# Mutating a nanobody against a Nocardioides PqqD family protein

The target was a PqqD family protein from Nocardioides, or possibly one domain of it.

Target sequence: MTTYAIADDIAWVSREELDAGGLPVAYVAPLPHGPAVVLEGSACLVWLLVAQGGTLEEIVEEAAELAGLAPSEVAADVEVLLTDLVAMGVVRTQ

Starting nanobody, numbered sequentially along the chain: QVQLVETGGGLVQPGGSLRLSCTASGFTISDHAMTWYRQAPGKQRELVAVIGQSGDRPNYTDSVRGRFTISRDNTKNMVYLQMNSLKPEDTAVYYCNVFLGSSWGQGTQVTVSS

The predicted pose of the binder on its target:
């Protein structure tokens, strides 16, 4: 069973919403000099789920709950994001 | 090149209606959940509405539920937001995006004022 996790040598910080109406955000960068990636809103929340480690199914279920949609309605979006994060080297599979 | 272009904003009186359009290019929306966000002056962007791939049973933030309707037309690669019973608190720049996307268009300004 494939799980996703943050890759080695990645610096990141997240900022949860502190005031009304804002989006959560994560700033993610490969060390020592990689370009930063900014993940906003639901993408930030998916990043936090990856930071806990998880399977595709677990991440999809949580993203669907955040959207208020059935898992099948967001599964492709989660797959695309995870594929992109792996391709950028900030997420790894195990 | 991936682009999202929002149109249809304008100045409207309280109680009025507007229909926003989002045209996607460089990708097809058919495999994506799509969203509308808005950003009022001095505030961060907030989620307004989400529509899944099938278009069944979209979801809305509480402040717009019953007044706004999100819809999609995959054959035209477009997403819409019908906004009825507009209030001054709806004044914002409106953006569409892929549900998990981090690339933003210019947005379209909606101003609700007497």

All structures and binding effects described here were computed, and none was measured.

## 1. F99L

Per the model, F99L in CDR3 probably impaired recognition of the target. The binder's F99 had rested against S42, A67 and V74 of the target's helices, and with leucine no reliable binding position emerged. Both side chains are hydrophobic, so the site appeared to need the size or flat face of a ring. The mutation was discarded.

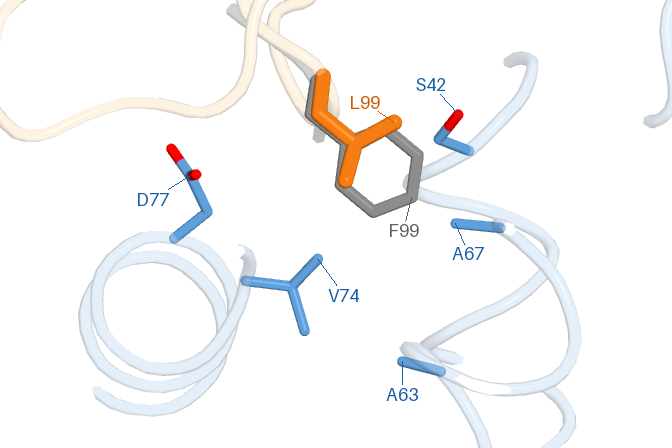
F99L near target residues S42, A67 and V74, with the old side chain gray, the new one orange and the target's residues blue. Each close-up shows one of several predicted models, with close polar atoms joined by dashes; some don't hold up in repeat predictions, and the text doesn't count them.

## 2. Q53S, F99V and S102D

Here Q53S, F99V and S102D together lowered predicted binding and were set aside. In CDR2, the backbone of Q53 had hydrogen-bonded to target E73, while in CDR3, S102 had only grazed target V38. The variant could not be placed with confidence. Losing the ring at 99 was a plausible cause, but the effects of the three mutations could not be separated.

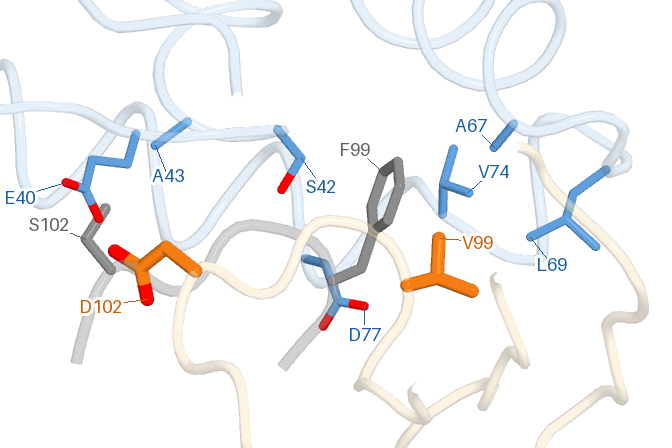
F99V and S102D beside target residues E40, S42, A67 and V74.

## 3. L100K

The computed binding call for L100K was a loss. This CDR3 leucine had nestled among target S42, V46, D77, V78 and L81, and the lysine variant found no dependable orientation. Despite the nearby aspartate, the patch is largely nonpolar and probably could not accommodate a buried charge. Leucine stayed.

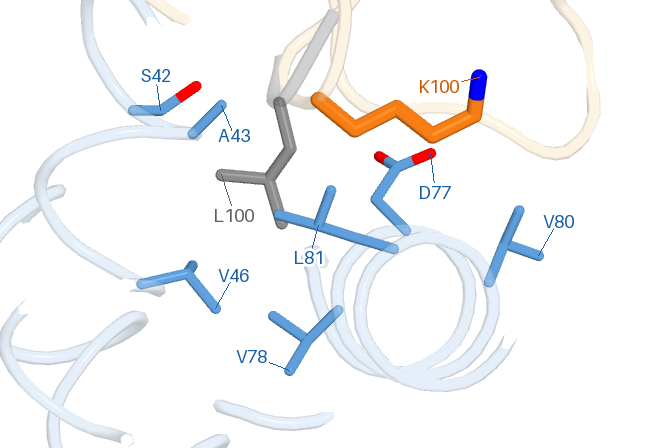
L100K among target residues V46, D77, V78 and L81.

## 4. G52Y, N59L and S102W

Once G52Y, N59L and S102W were introduced, the modelled interaction weakened, and all three were dropped. G52 in CDR2 had lain at the edge of target L69 and E73, and N59 had hydrogen-bonded to the backbone of target A67. The new complex was too uncertain to interpret. Leucine cannot make that side-chain bond, and either added ring might have crowded the interface.

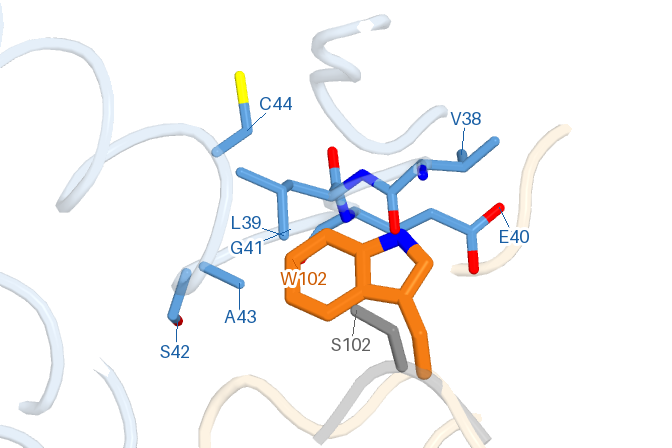
S102W near target residues V38, L39 and E40, with the variant laid onto the earlier design's pose.

## 5. L100G

According to the model, L100G probably harmed recognition of the target, so it was rejected. Glycine removed the side chain that had covered target V46, V78 and L81, and no convincing complex formed. Together with the lysine result, this suggested that the patch needed to be filled with nonpolar atoms.

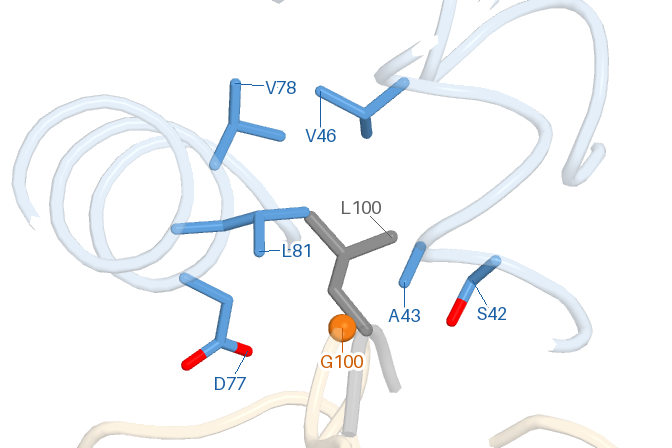
L100G facing target residues V46, V78 and L81.

## 6. G55T

Here G55T in CDR2 kept predicted binding about steady and was not adopted. Glycine had brushed target E73, whereas threonine made no persistent contact. The binder's framework also lost contacts with target L23, namely the packing of Y37 and a backbone hydrogen bond from R45, apparently at little cost.

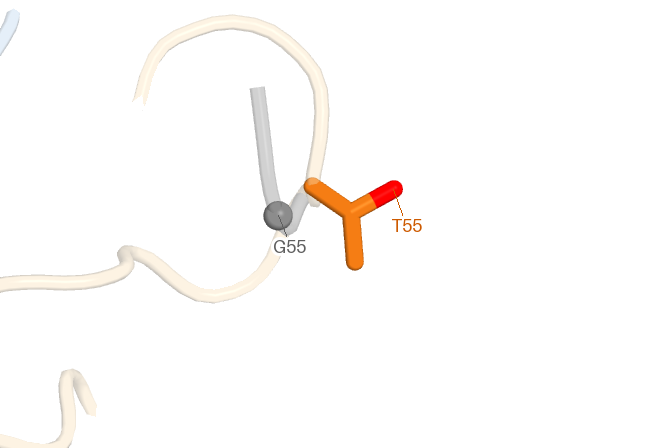
G55T, with no target residue close enough to be drawn.

## 7. S102G

For S102G, the predicted call was essentially no change. A marginal contact with target V38 gave way to an equally faint one with E40. Elsewhere, binder Q44 settled against target G21, and R45 lost its backbone bond to target L23. The serine side chain seemed to contribute little, and the starting sequence remained the working design.

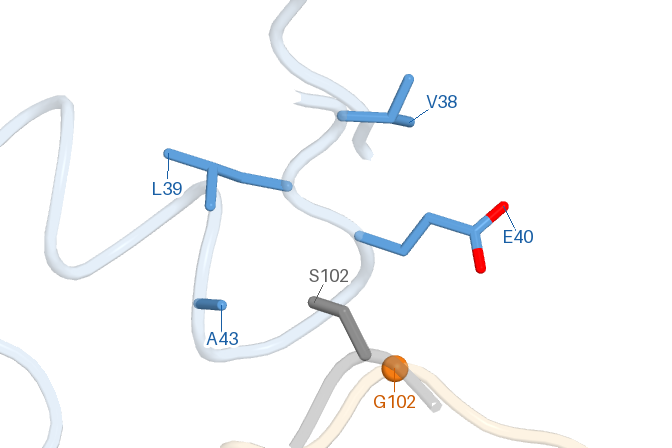
S102G beside target residues V38, L39 and E40.

## 8. G52L

With G52L in place, the computed interaction weakened, and glycine was retained. Position 52 had only skimmed target L69 and E73, yet leucine left the binder without a well-defined position. Glycine may have mattered because it let CDR2 approach closely, or because it allowed a backbone shape that other residues resist.

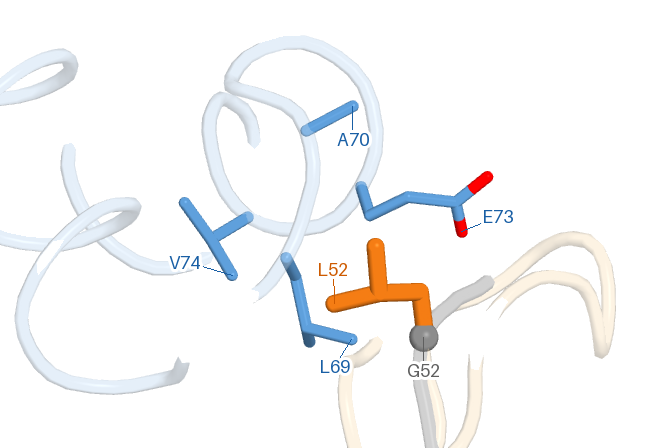
G52L near target residues L69, E73 and V74, with the variant laid onto the earlier design's pose.

## 9. V50Y, G52N and S102G

Per the model, V50Y, G52N and S102G together probably impaired recognition and were not kept. V50 in CDR2 had leaned on target L69, and the variant gave no trustworthy arrangement. Because S102G alone had been neutral, suspicion fell on the enlarged side chains at 50 and 52, though on neither individually.

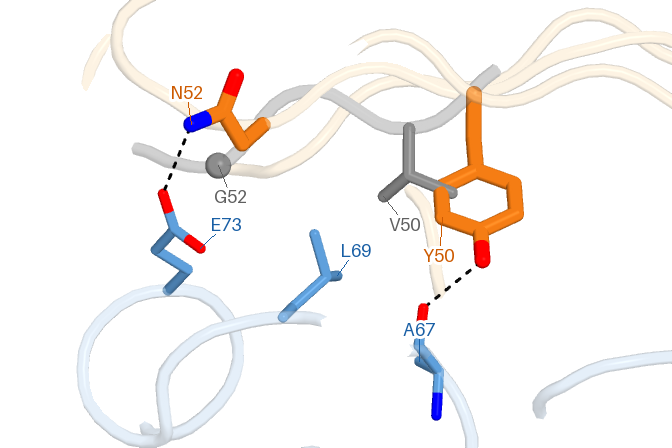
V50Y and G52N near target residues A67, L69 and E73.

## 10. Q53H

Here Q53H raised predicted binding, and the variant became the working design. Glutamine had engaged target E73 only through its backbone. Histidine preserved that bond, laid its side chain against E73 and hydrogen-bonded to the backbone of target S72. The closer fit to this helix probably outweighed the loss of the bond between binder R45 and target L23.

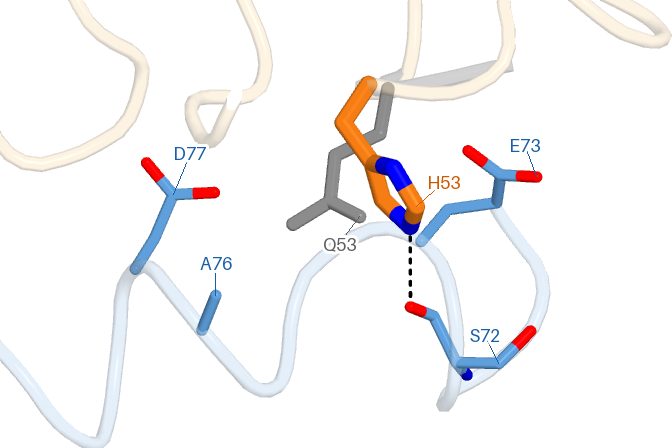
Q53H beside target residues S72, E73 and A76.

## 11. S102K

The modelled call for S102K was a loss, and serine stayed. In the new working design, S102 hydrogen-bonded to the backbone of target E40. Lysine exchanged this for contact with target L39 and M88 and a salt bridge to D84. These attractive-looking contacts did not explain the outcome, although exposed salt bridges often repay little of the cost of ordering a flexible side chain.

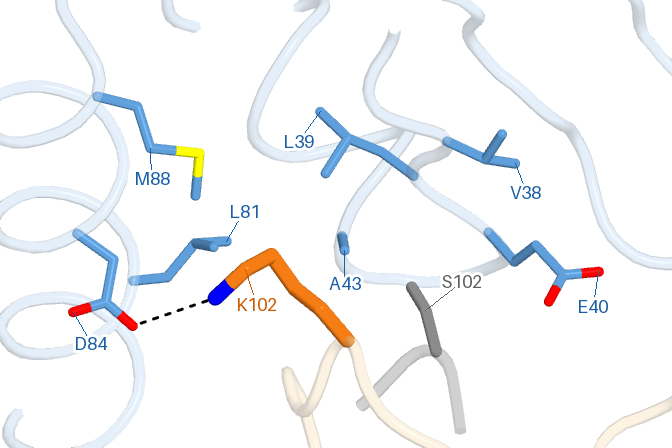
S102K among target residues L39, E40, D84 and M88.

## 12. V50I, G55I and L100F

Once V50I, G55I and L100F were introduced, the predicted interaction weakened sharply, and the set was abandoned. The original residues had met target L69, the edge of E73 and the patch around V46, respectively; the variant had no credible placement. Each mutation added hydrophobic bulk, so overcrowding was plausible, but its source could not be located.

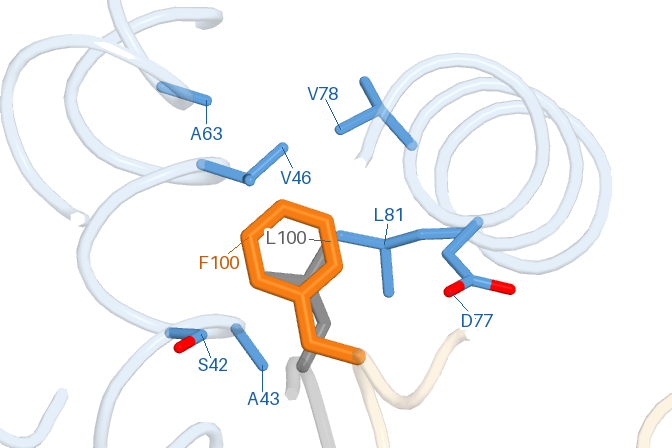
L100F among target residues S42, V46, V78 and L81.

## 13. G55L

In the model, G55L probably impaired recognition severely, and it too was discarded. Glycine had made only a glancing contact with target E73, but with leucine the complex could not be defined. Since threonine had been tolerated in the starting design, glycine itself did not seem essential. A larger, wholly nonpolar side chain may have suited this acidic neighbourhood poorly.

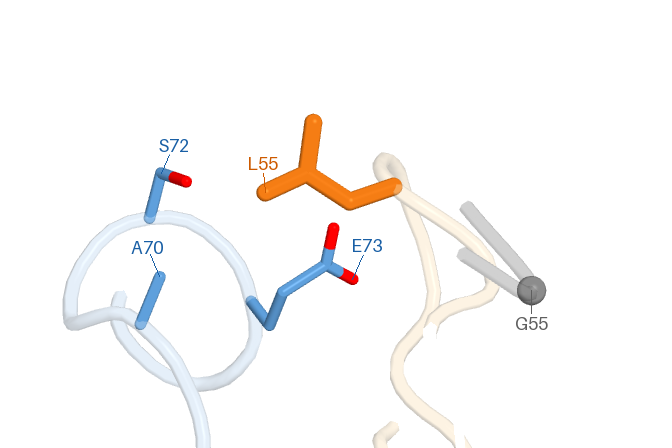
G55L near target residues A70, S72 and E73, with the variant laid onto the earlier design's pose.

## 14. R57S

Here R57S in CDR2 raised computed binding and joined Q53H in the working design. Arginine and serine both made only slight contact with target L69, so the contacts offered no explanation. Removing a long side chain may have helped the loop settle, but this was conjecture.

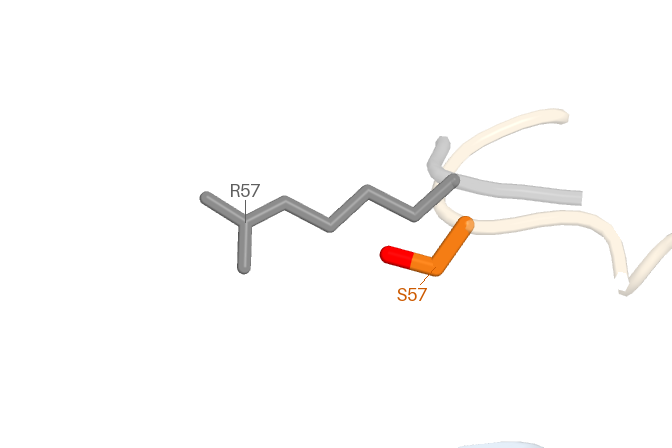
R57S, with no target residue close enough to be drawn.

## 15. S102N

The predicted binding call for S102N was a loss, and it was not carried forward. Asparagine kept serine's hydrogen bond to the backbone of target E40, added one to the backbone of V38 and touched L39. As with lysine, more contact did not mean a better outcome. With only glycine tolerated as a replacement, the position appeared to prefer small residues.

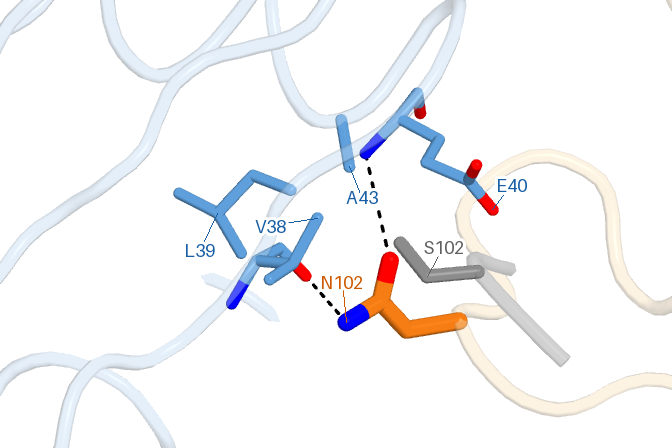
S102N alongside target residues V38, L39 and E40.

## 16. S54A

After S54A was introduced in CDR2, the modelled interaction weakened, so serine was kept. S54 had bonded to target E73 through both backbone and side chain, and alanine retained only the backbone bond. New packing of binder H32 on target D77 did not compensate. The hydroxyl, a good donor to a carboxylate, was probably what mattered.

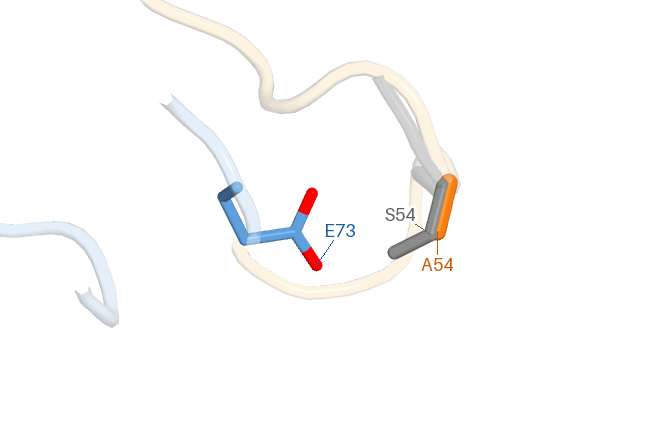
S54A next to target residue E73.

## 17. G55D, P58R and F99L

Per the model, G55D, P58R and F99L together probably reduced recognition and were rejected. D55 made no lasting contact, and R58, like proline before it, scarcely reached target L69. L99 held target A67 and V74 but lost the ring's contacts with S42 and A63, while binder S57 came to rest on target E73. The reduced packing echoed round 1, though the CDR2 mutations may also have contributed.

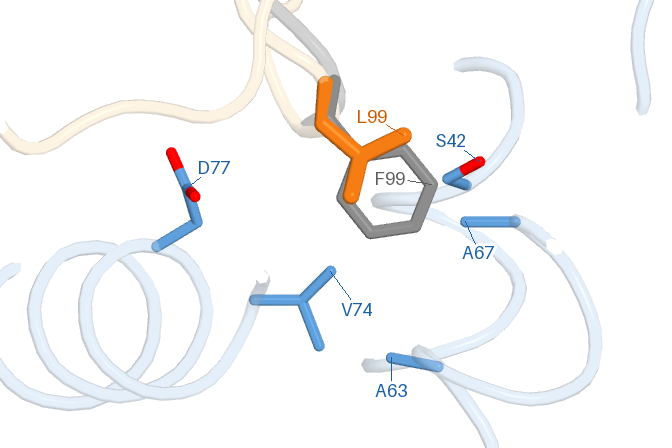
F99L among target residues S42, A63, A67 and V74.

## 18. F99W

Here F99W raised predicted binding and entered the working design. Tryptophan kept phenylalanine's contacts with target S42, A63, A67 and V74, extended to D77 and V78, and hydrogen-bonded to S42. Binder H53 also gained a backbone-to-backbone bond with target E73, while Q44 released target G21 and S102 lost its bond to target E40. The indole probably suited the site by combining a broad nonpolar face with a hydrogen-bond donor.

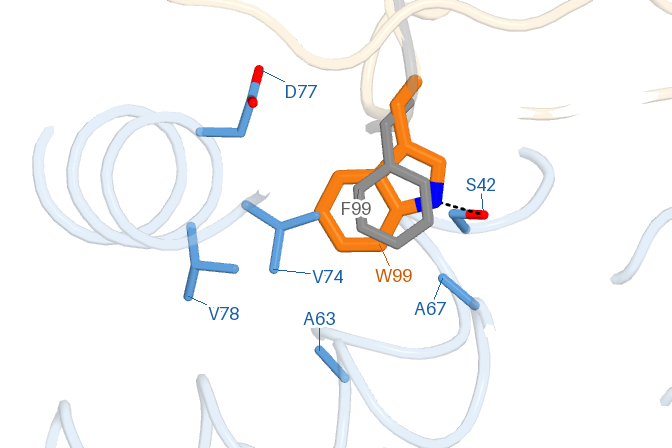
F99W among target residues S42, A67, V74, D77 and V78.

## 19. H53R, D56S and P58A

The computed call for H53R, D56S and P58A, all in CDR2, was a gain, and all three were kept. R53 maintained histidine's contacts with target E73 but lost the bond to S72. D56 had placed a negative charge near E73, whereas S56 hydrogen-bonded to it. A58 lay lightly against target G68 and L69.

Elsewhere in the binder, the G55 backbone bonded to E73, S57 met target L69 and the backbone of A70, and W99 lost contact with target A63. Relief of charge repulsion was an appealing explanation, but no mutation was tested alone.

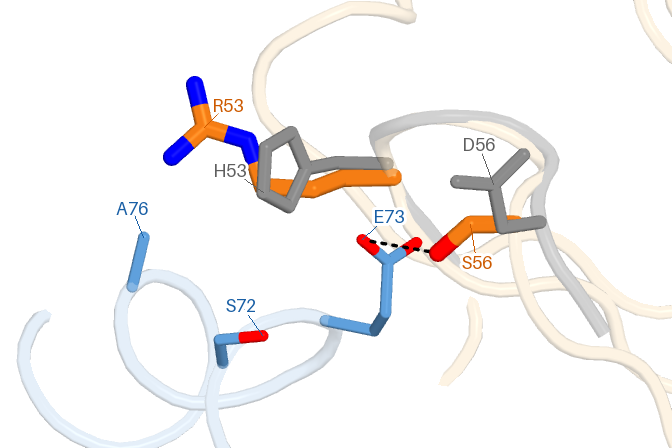
H53R and D56S near target residues S72, E73 and A76.

## The resulting design and the target's preferences

The best design overall carried Q53R, D56S, R57S, P58A and F99W. It had a confidently modelled interface and was predicted to bind far better than the starting nanobody.

Final sequence: QVQLVETGGGLVQPGGSLRLSCTASGFTISDHAMTWYRQAPGKQRELVAVIGRSGSSANYTDSVRGRFTISRDNTKNMVYLQMNSLKPEDTAVYYCNVWLGSSWGQGTQVTVSS

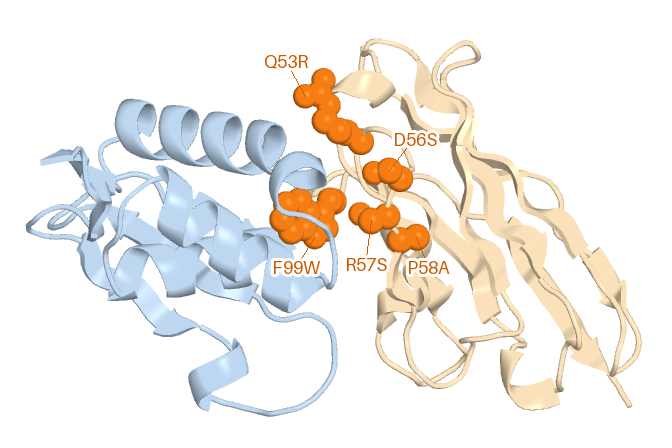
The whole final complex, with the target pale blue, the binder pale orange and the side chains that differ from the start as orange spheres.

In CDR3, the predictions favored hydrophobic residues fitted to the target's helices. Binder position 99 did best with a large aromatic, tryptophan, against target S42, A67, V74 and V78. Position 100 favored leucine against target V46 and L81, and accepted neither a positive charge nor the loss of its side chain.

In CDR2, the predictions favored hydrogen-bond donors around target E73, including the S54 hydroxyl and, in the best combination, serine in place of an acid at 56. Histidine improved on glutamine at 53, while arginine was assessed only alongside other mutations. Serine was preferred to arginine at 57.

Supporting contacts persisted from the start: binder H32 and A33 with target D77, V50 with target L69, N59 with the target's A67 backbone, and framework Y37 and Q44 with the target loop from G21 to L23. None of these binder residues was mutated alone, so their individual importance remained open.

The predictions argued against shrinking 99, adding hydrophobic bulk at 52 or 55, and enlarging 102, even where a larger residue made new contacts.